# Side-chain recognition between a minibinder and a Streptomyces OsmC-like protein

The target was an OsmC-like protein from Streptomyces: MIEVTHVANRAFALFVRDHELTVDQPVEEGGDNDGPTPLELFVSALASCAASDATRFLRLLDQPYEHLRVKADFTLADGPAPRITGIRLRVLPPTPLTAVLEQSLRAVVGRCAVHNSLCAPPGITVEIG

The starting minibinder was: SVDERAARIIDEFAREEGGRLTERQRASVREIRAAMDRVLGARGEGERKARLFDAVDLMWNRSRDPALREMIRRTLLVRTSN

Backbone model:
């Protein structure tokens, strides 16, 4: 179970099992910049899922995987209904890969669990009270 | 070809280890082999790449089963020869 509790201003404490995180907004948006925004966490979930699968795949094939990086950025729609319109992931293995390994890694990363959940979105039910 | 060698690895595994596998595991081996048949039957490099993308994804997902992991590893590695 995930619990989110208001702390102060625009900041929230997130409890995920025995872990605690802070979510906030930048000062320019009226927050105190004490943590990433909800949208940044959304993109972070995708990036970390990709990184996890990438390292596990490289380990399976006995390739160097330590210090693998994933960089991500995203774009938002203009208009009254905010949404992410694009996410760019850059997977940076610690050593160069052959073209064939690169294509295999692309398949693995491109179908990680978070990516799959975006491509076939889950139903969302909201209950109040 | 590399794809034919991958298919041969799968066939050898099925022949050599099939009797020790559960029916669910044997079904997974058949799924993987069928995915490689689709790759081998591709008409052109674009279709081949698309089908190979699907085959790699399937193999990756099945590699969580320890009984299949080494066969899958060998199959994926033969594709990196060169």
């Amino acid at each position: 179970m995930i619990e989110v509790t208001h702390v102060a201003n625009r900041a929230f404490a997130l409890f995920v099992r025995d872990h605690e995180l802070t979510v906030d907004q930048p000062v320019e948006e009226g927050g105190d910049n004490d943590g990433p925004t909800p949208l940044e966490l959304f993109v972070s979930a995708l990036a970390s899922c990709a990184a996890s699968d990438a390292t596990r795949f490289l380990r399976l094939l006995d390739q160097p995987y330590e210090h693998l990086r994933v960089k991500a950025d995203f774009t938002l729609a203009d208009g009254p209904a905010p949404r992410i319109t694009g996410i760019r992931l850059r997977v940076l293995p610690p050593t160069p890969l052959t073209a064939v390994l690169e294509q295999s890694l692309r398949a693995v990363v491109g179908r990680c669990a978070v990516h799959n959940s975006l491509c076939a979105p889950p139903g969302i039910t909201v209950e109040i009270g | 070809s590399v794809d034919e060698r991958a298919a041969r690895i799968i066939d050898e595994f099925a022949r050599e280890e099939g009797g020790r596998l559960t029916e669910r595991q044997r079904a997974s081996v058949r799924e993987i082999r069928a995915a490689m048949d689709r790759v081998l039957g591709a008409r052109g490099e674009g279709e081949r790449k698309a089908r190979l993308f699907d085959a790699v994804d399937l193999m990756w997902n099945r590699s969580r089963d320890p009984a299949l992991r080494e066969m899958i590893r060998r199959t994926l590695l033969v594709r990196t020869s060169n």

All structures and binding outcomes described here were predicted by a computer model, and none was measured.

## The central stretch of binder helix 3

The substitution S63A left predicted binding unchanged. The model could not place the binder reliably with either side chain, so no contacts could be compared, and the starting sequence remained the template, the best design so far.

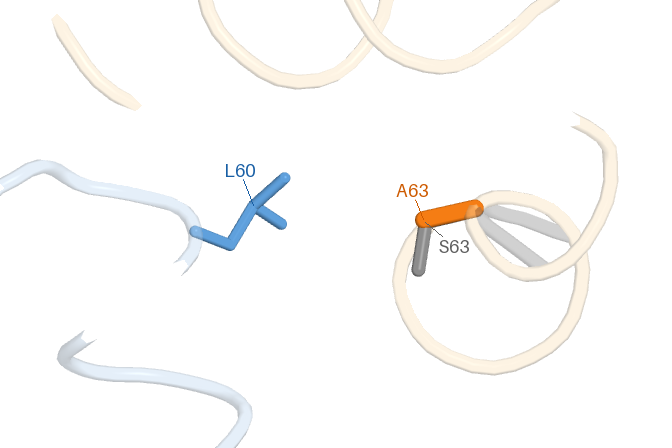
S63A is shown near target L60, with the old side chain gray, the new one orange and the target residue blue. Dashes in these pictures mark polar contacts in a single prediction; the description keeps to bonds found in a majority of the models.

With V56L, the design ranked lower. Leucine added bulk, but the binding geometry was still uncertain and offered no explanation. Valine was retained.

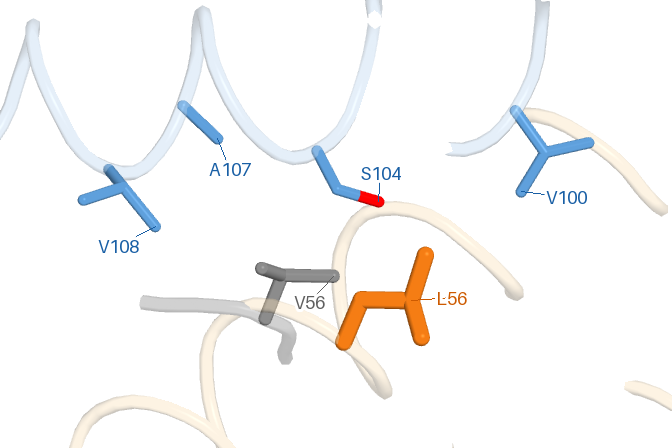
V56L is shown with target V100, S104, A107 and V108.

R64Q made no appreciable difference to the ranking. Removing this positive charge left the binder's placement unresolved, and the template kept its arginine.

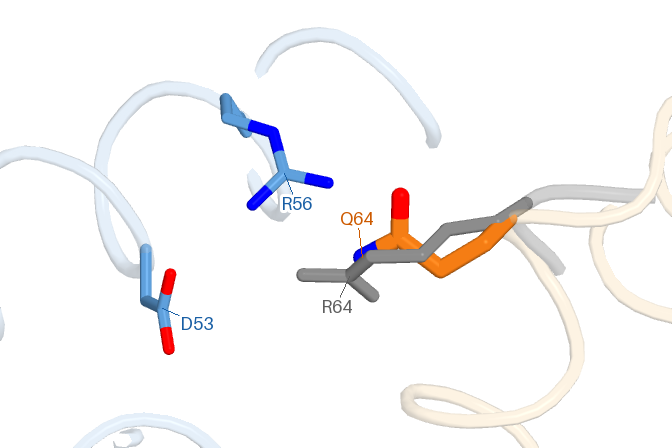
R64Q is shown beside target D53 and R56.

D57V improved predicted binding and entered the template. The complex now had a well-defined arrangement, with binder V57 against target A107 and R111. Valine probably suited the alanine methyl group and the hydrocarbon stem of the arginine, where burying an aspartate would have meant stripping water from a charge.

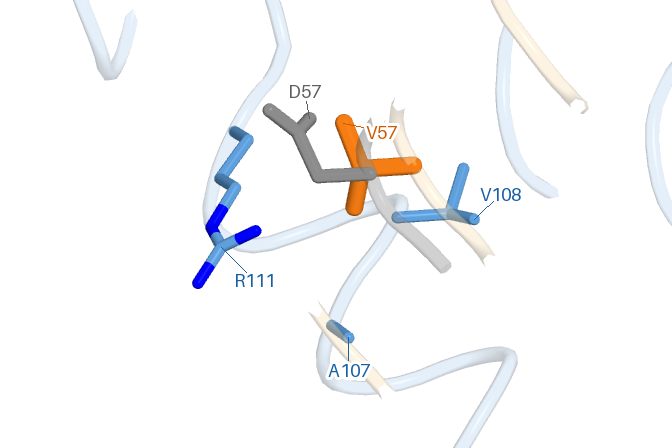
D57V is shown with target A107, V108 and R111.

## Around the target helix from V100 to R111

Predicted binding was far stronger with F53D, which was carried forward. The phenylalanine on binder helix 3 had lain against target Q103, S104 and A107. Aspartate kept the A107 contact and formed a hydrogen bond to Q103, although binder T80 lost contact with target V100. This partly polar patch appeared to suit a small hydrogen-bond acceptor better than a bulky ring.

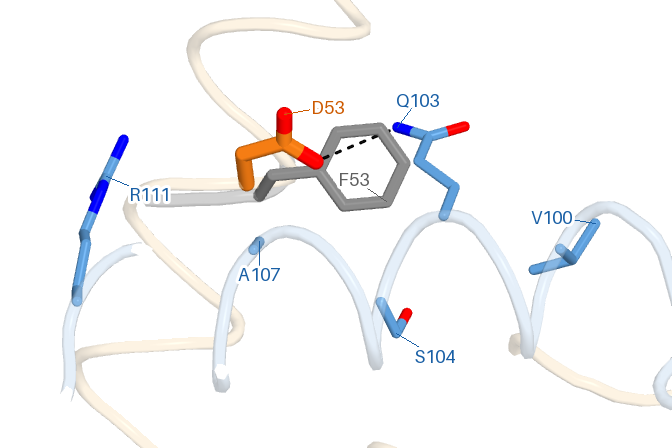
F53D is shown with target V100, Q103, S104, A107 and R111.

T22S+R79L ranked higher and became the template. Binder position 22, in a loop, made no consistent target contact with either residue, while position 79, on helix 4, only grazed target V100 before and after. The contacts did not explain the gain, and neither substitution could be credited alone.

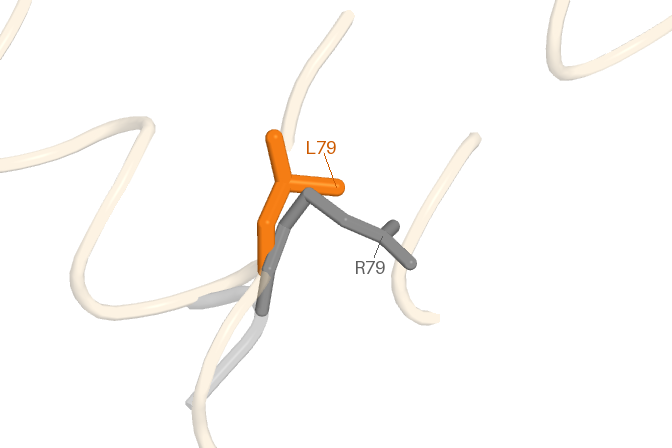
R79L is shown with no target residue near enough to be drawn.

The V56F design was predicted to bind about as well as the template and was not adopted. Valine had touched target F57 and S104, whereas phenylalanine touched Q103 and S104. The larger side chain may simply have traded one contact for another of similar value.

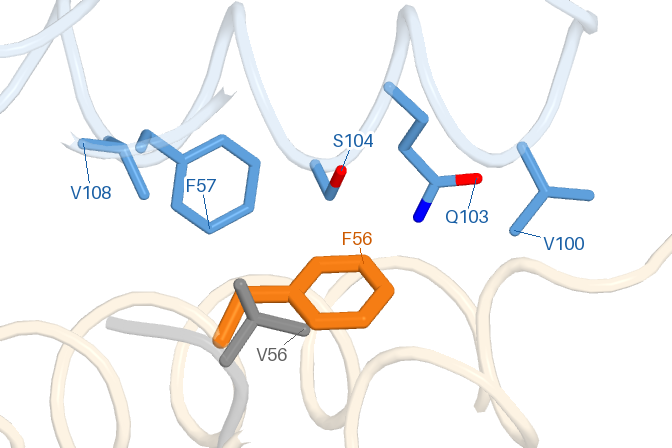
V56F is shown with target F57, V100, Q103, S104 and V108.

K49R left the ranking essentially where it was, so lysine stayed. Both residues rested against target Q103 from binder helix 3, consistent with a conservative exchange between long, positively charged side chains.

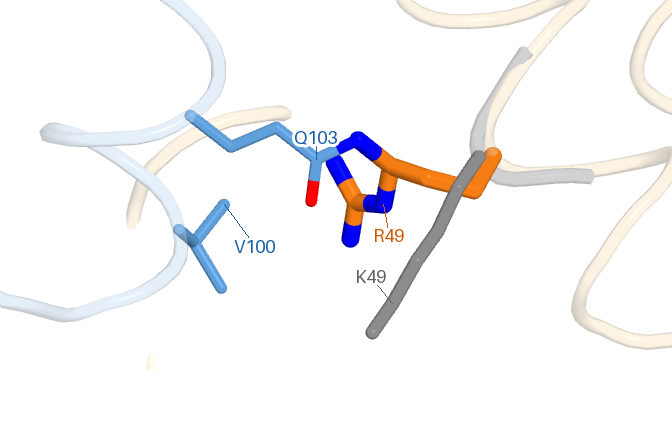
K49R is shown near target V100 and Q103.

L79G reduced predicted binding and was discarded. Both residues made only glancing contact with target V100, so the interface gave no clear reason. Glycine favors helices much less than leucine does and may have loosened binder helix 4.

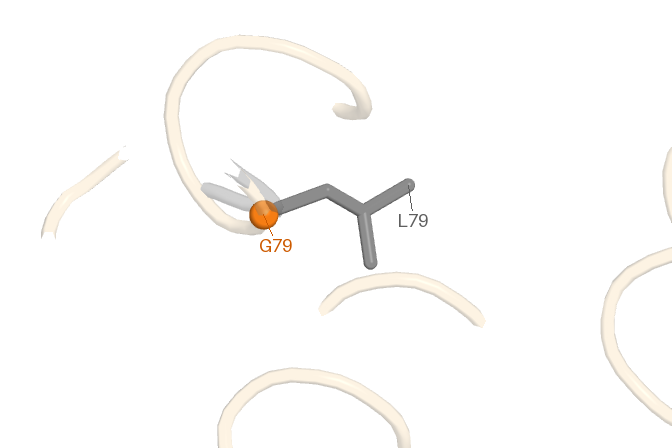
L79G is shown without target residues, none being close enough to draw.

## The hydrophobic center and its charged borders

D54E+R73A was predicted to bind far worse and was set aside. In the template, D54 on binder helix 3 formed a salt bridge with target R111, and R73 on helix 4 formed another with target D62. Glutamate preserved the charge but found no steady partner, while alanine kept the arginine's contact with target L60 without its ion pair. The lost bridges probably accounted for the decline, though their shares could not be separated.

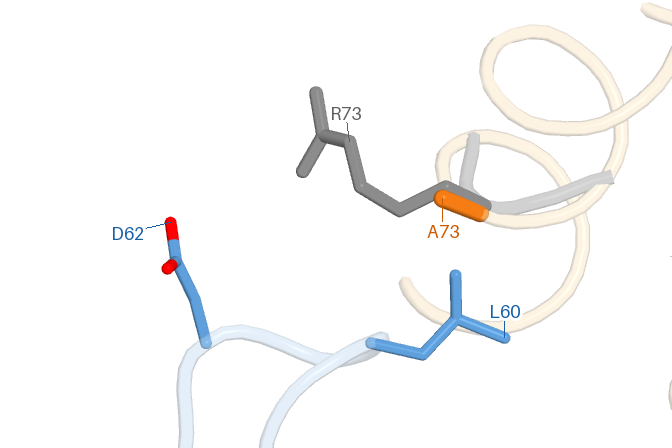
R73A is shown with target L60 and D62.

W60F was predicted to stabilize the complex and joined the template. The tryptophan on binder helix 3 had contacted target D53, R56, F57, L60 and V108. Phenylalanine gave up L60, kept the rest and added a backbone hydrogen bond with R56. Nearby, binder V57 reached target V108, binder S63 hydrogen-bonded to target R56, and binder R64 formed a salt bridge with target D53. The smaller ring seemed to let the helix settle more closely against the target.

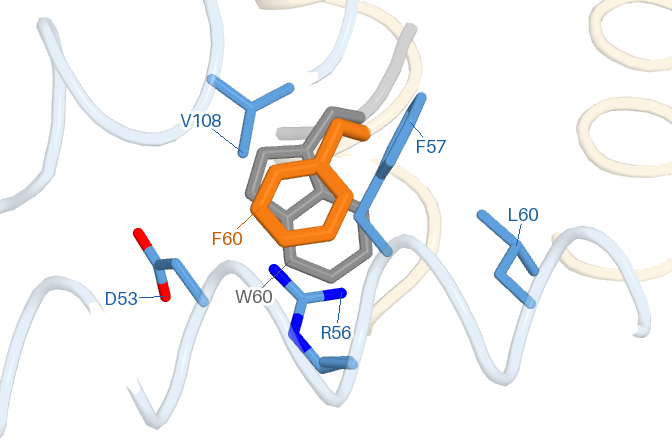
W60F is shown among target D53, R56, F57, L60 and V108.

Predicted binding was weaker with V57E+I72V, and neither substitution was kept. Binder V57 had contacted target A107, V108 and R111, but glutamate retained only R111, with no salt bridge. Binder V56 also lost target F57, and a new backbone hydrogen bond between binder D53 and target R111 did not compensate. Position 72 on helix 4 only brushed target L60 in either form. A charge on the nonpolar patch was the likelier cause, although it was not tested alone.

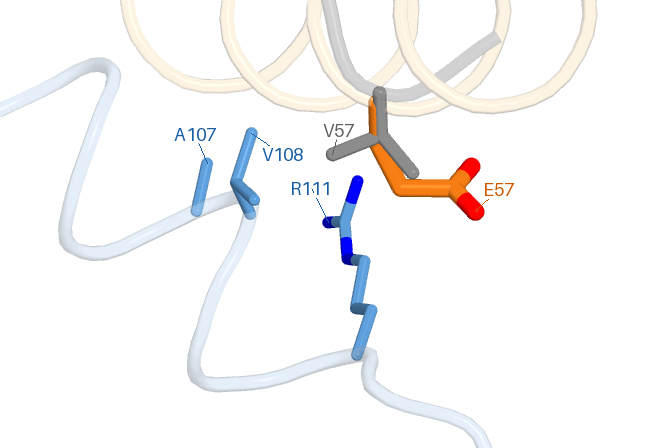
V57E is shown with target A107, V108 and R111.

## Binder helix 4 and target L60 to D62

R73V+L79F ranked lower, leaving the template as it was. Valine preserved the contact with target L60 but could not pair with D62, and the bridge from binder R64 to target D53 also disappeared. F79, like leucine, scarcely reached target V100. The result again suggested a role for the charge of R73, without excluding an effect from position 79.

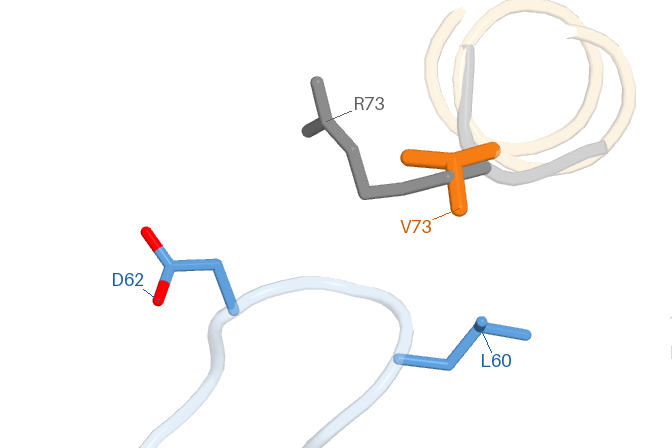
R73V is shown beside target L60 and D62.

L76R was predicted to destabilize the complex greatly and was rejected. Leucine had nestled against target L61; arginine kept that contact and added a hydrogen bond to target S104. However, binder V56 lost target F57, binder L77 lost target L61, and binder R64 lost its salt bridge. Accommodating a long, charged side chain in this hydrophobic region apparently disturbed both binder helices.

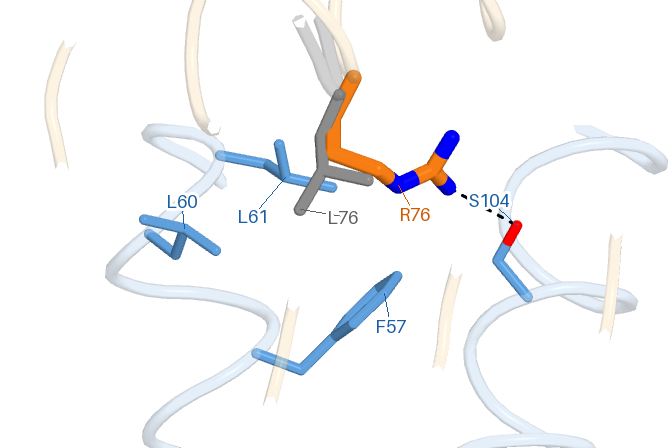
L76R is shown with target F57, L60, L61 and S104.

With L76K, predicted binding was far weaker, and leucine stayed. Lysine touched target L60 as well as L61, but binder V56 again parted from target F57. Together, these single substitutions suggested that extra contacts could not repay the cost of placing a positive charge among nonpolar side chains.

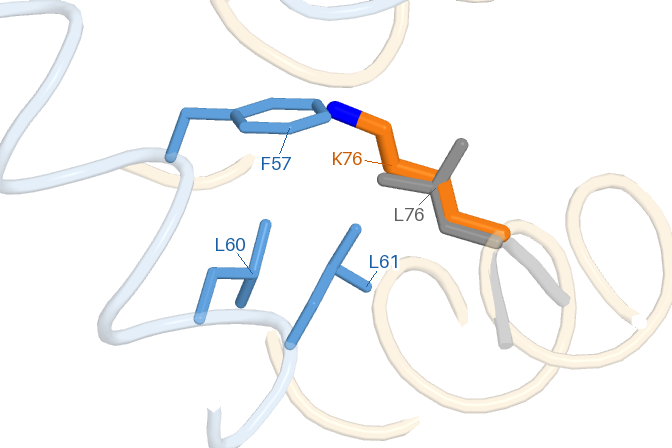
L76K is shown with target F57, L60 and L61.

L77V ranked about level with the template and was not carried forward. The shorter side chain nearly lost contact with target L61, and binder R64 no longer paired with target D53. Neither full contact at position 77 nor that salt bridge therefore seemed essential.

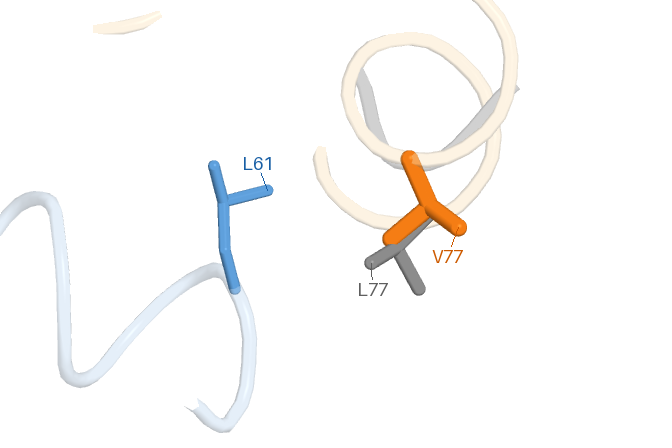
L77V is shown near target L61.

## Binder helix 3 and target D53 to L60

The V56T+S63Q design was predicted to bind worse and was dropped. Threonine maintained valine's contact with target F57, while glutamine still touched target L60 but lacked serine's hydrogen bond to target R56. The backbone hydrogen bond between binder F60 and target R56 also vanished, along with binder V57's contact with target V108 and the R64 salt bridge. These were the interactions gained with W60F, suggesting that the pair of substitutions undid the closer fit.

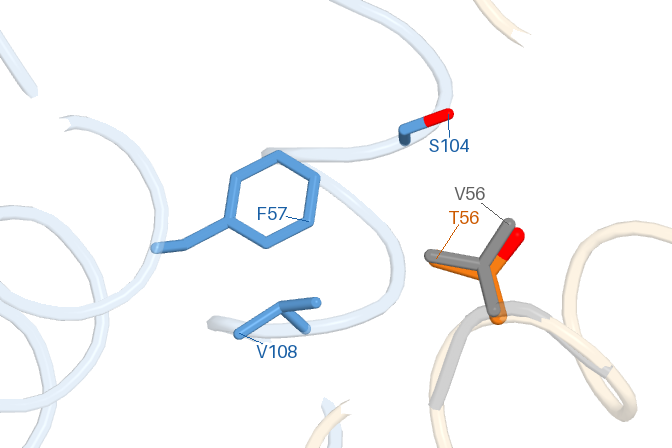
V56T is shown with target F57, S104 and V108.

V56N+R64W reduced predicted binding and did not replace the template. Asparagine exchanged the nonpolar contact with target F57 for a hydrogen bond to S104. Tryptophan still lay against target R56, removing a close approach of like charges but also the bridge to target D53. Binder T80 lost target V100 as well. Since that bridge had appeared dispensable, lost hydrophobic packing was a plausible cause, though neither substitution was isolated.

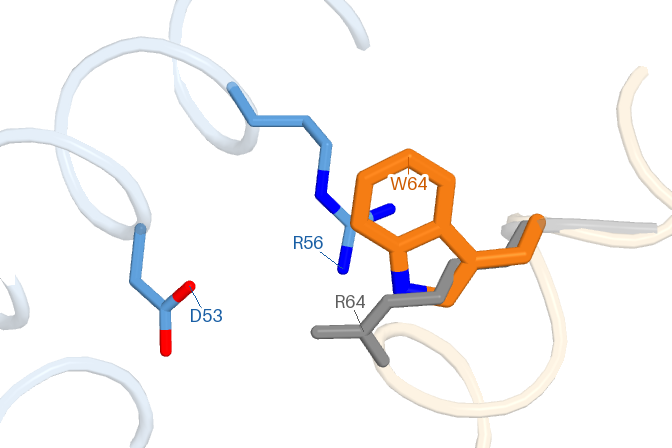
R64W is shown beside target D53 and R56.

## The interface as a whole

The best design carried T22S+F53D+D57V+W60F+R79L. It ranked far higher than the start and had a confidently modelled interface.

Its sequence was: SVDERAARIIDEFAREEGGRLSERQRASVREIRAAMDRVLGARGEGERKARLDDAVVLMFNRSRDPALREMIRRTLLVLTSN

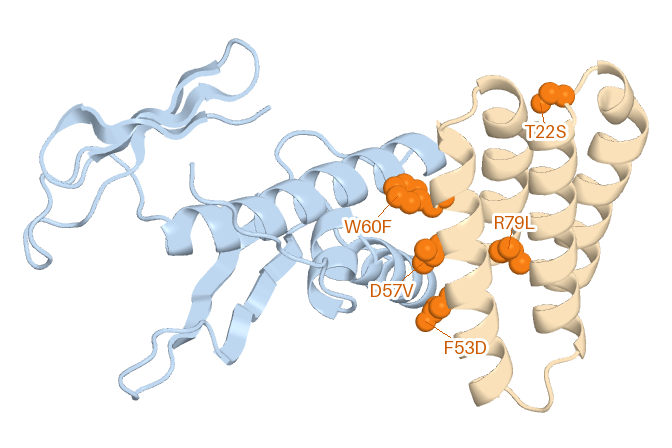
The whole final complex is shown with the target pale blue, the binder pale orange and the side chains that differ from the start as orange spheres.

The predictions favored a hydrophobic center built from binder helices 3 and 4: a compact nonpolar residue at 57 against target A107, V108 and R111, phenylalanine rather than tryptophan at 60 against target R56, F57 and V108, and leucine at 76 against target L61. Binder V56 added contact with target F57, though phenylalanine was tolerated there, as were conservative changes at 49 and 77.

Around this center, the predictions favored well-placed polar groups, most clearly aspartate at binder 53 facing target Q103. Paired substitutions gave less direct support for binder D54 with target R111, binder R73 with target D62, and a small hydrogen-bonding residue at binder 63 beside target R56. They argued against a negative charge at binder 57, a positive charge at 76, a bulky ring at 53 and glycine at 79, and against gaining a hydrogen bond at the expense of the central hydrophobic packing.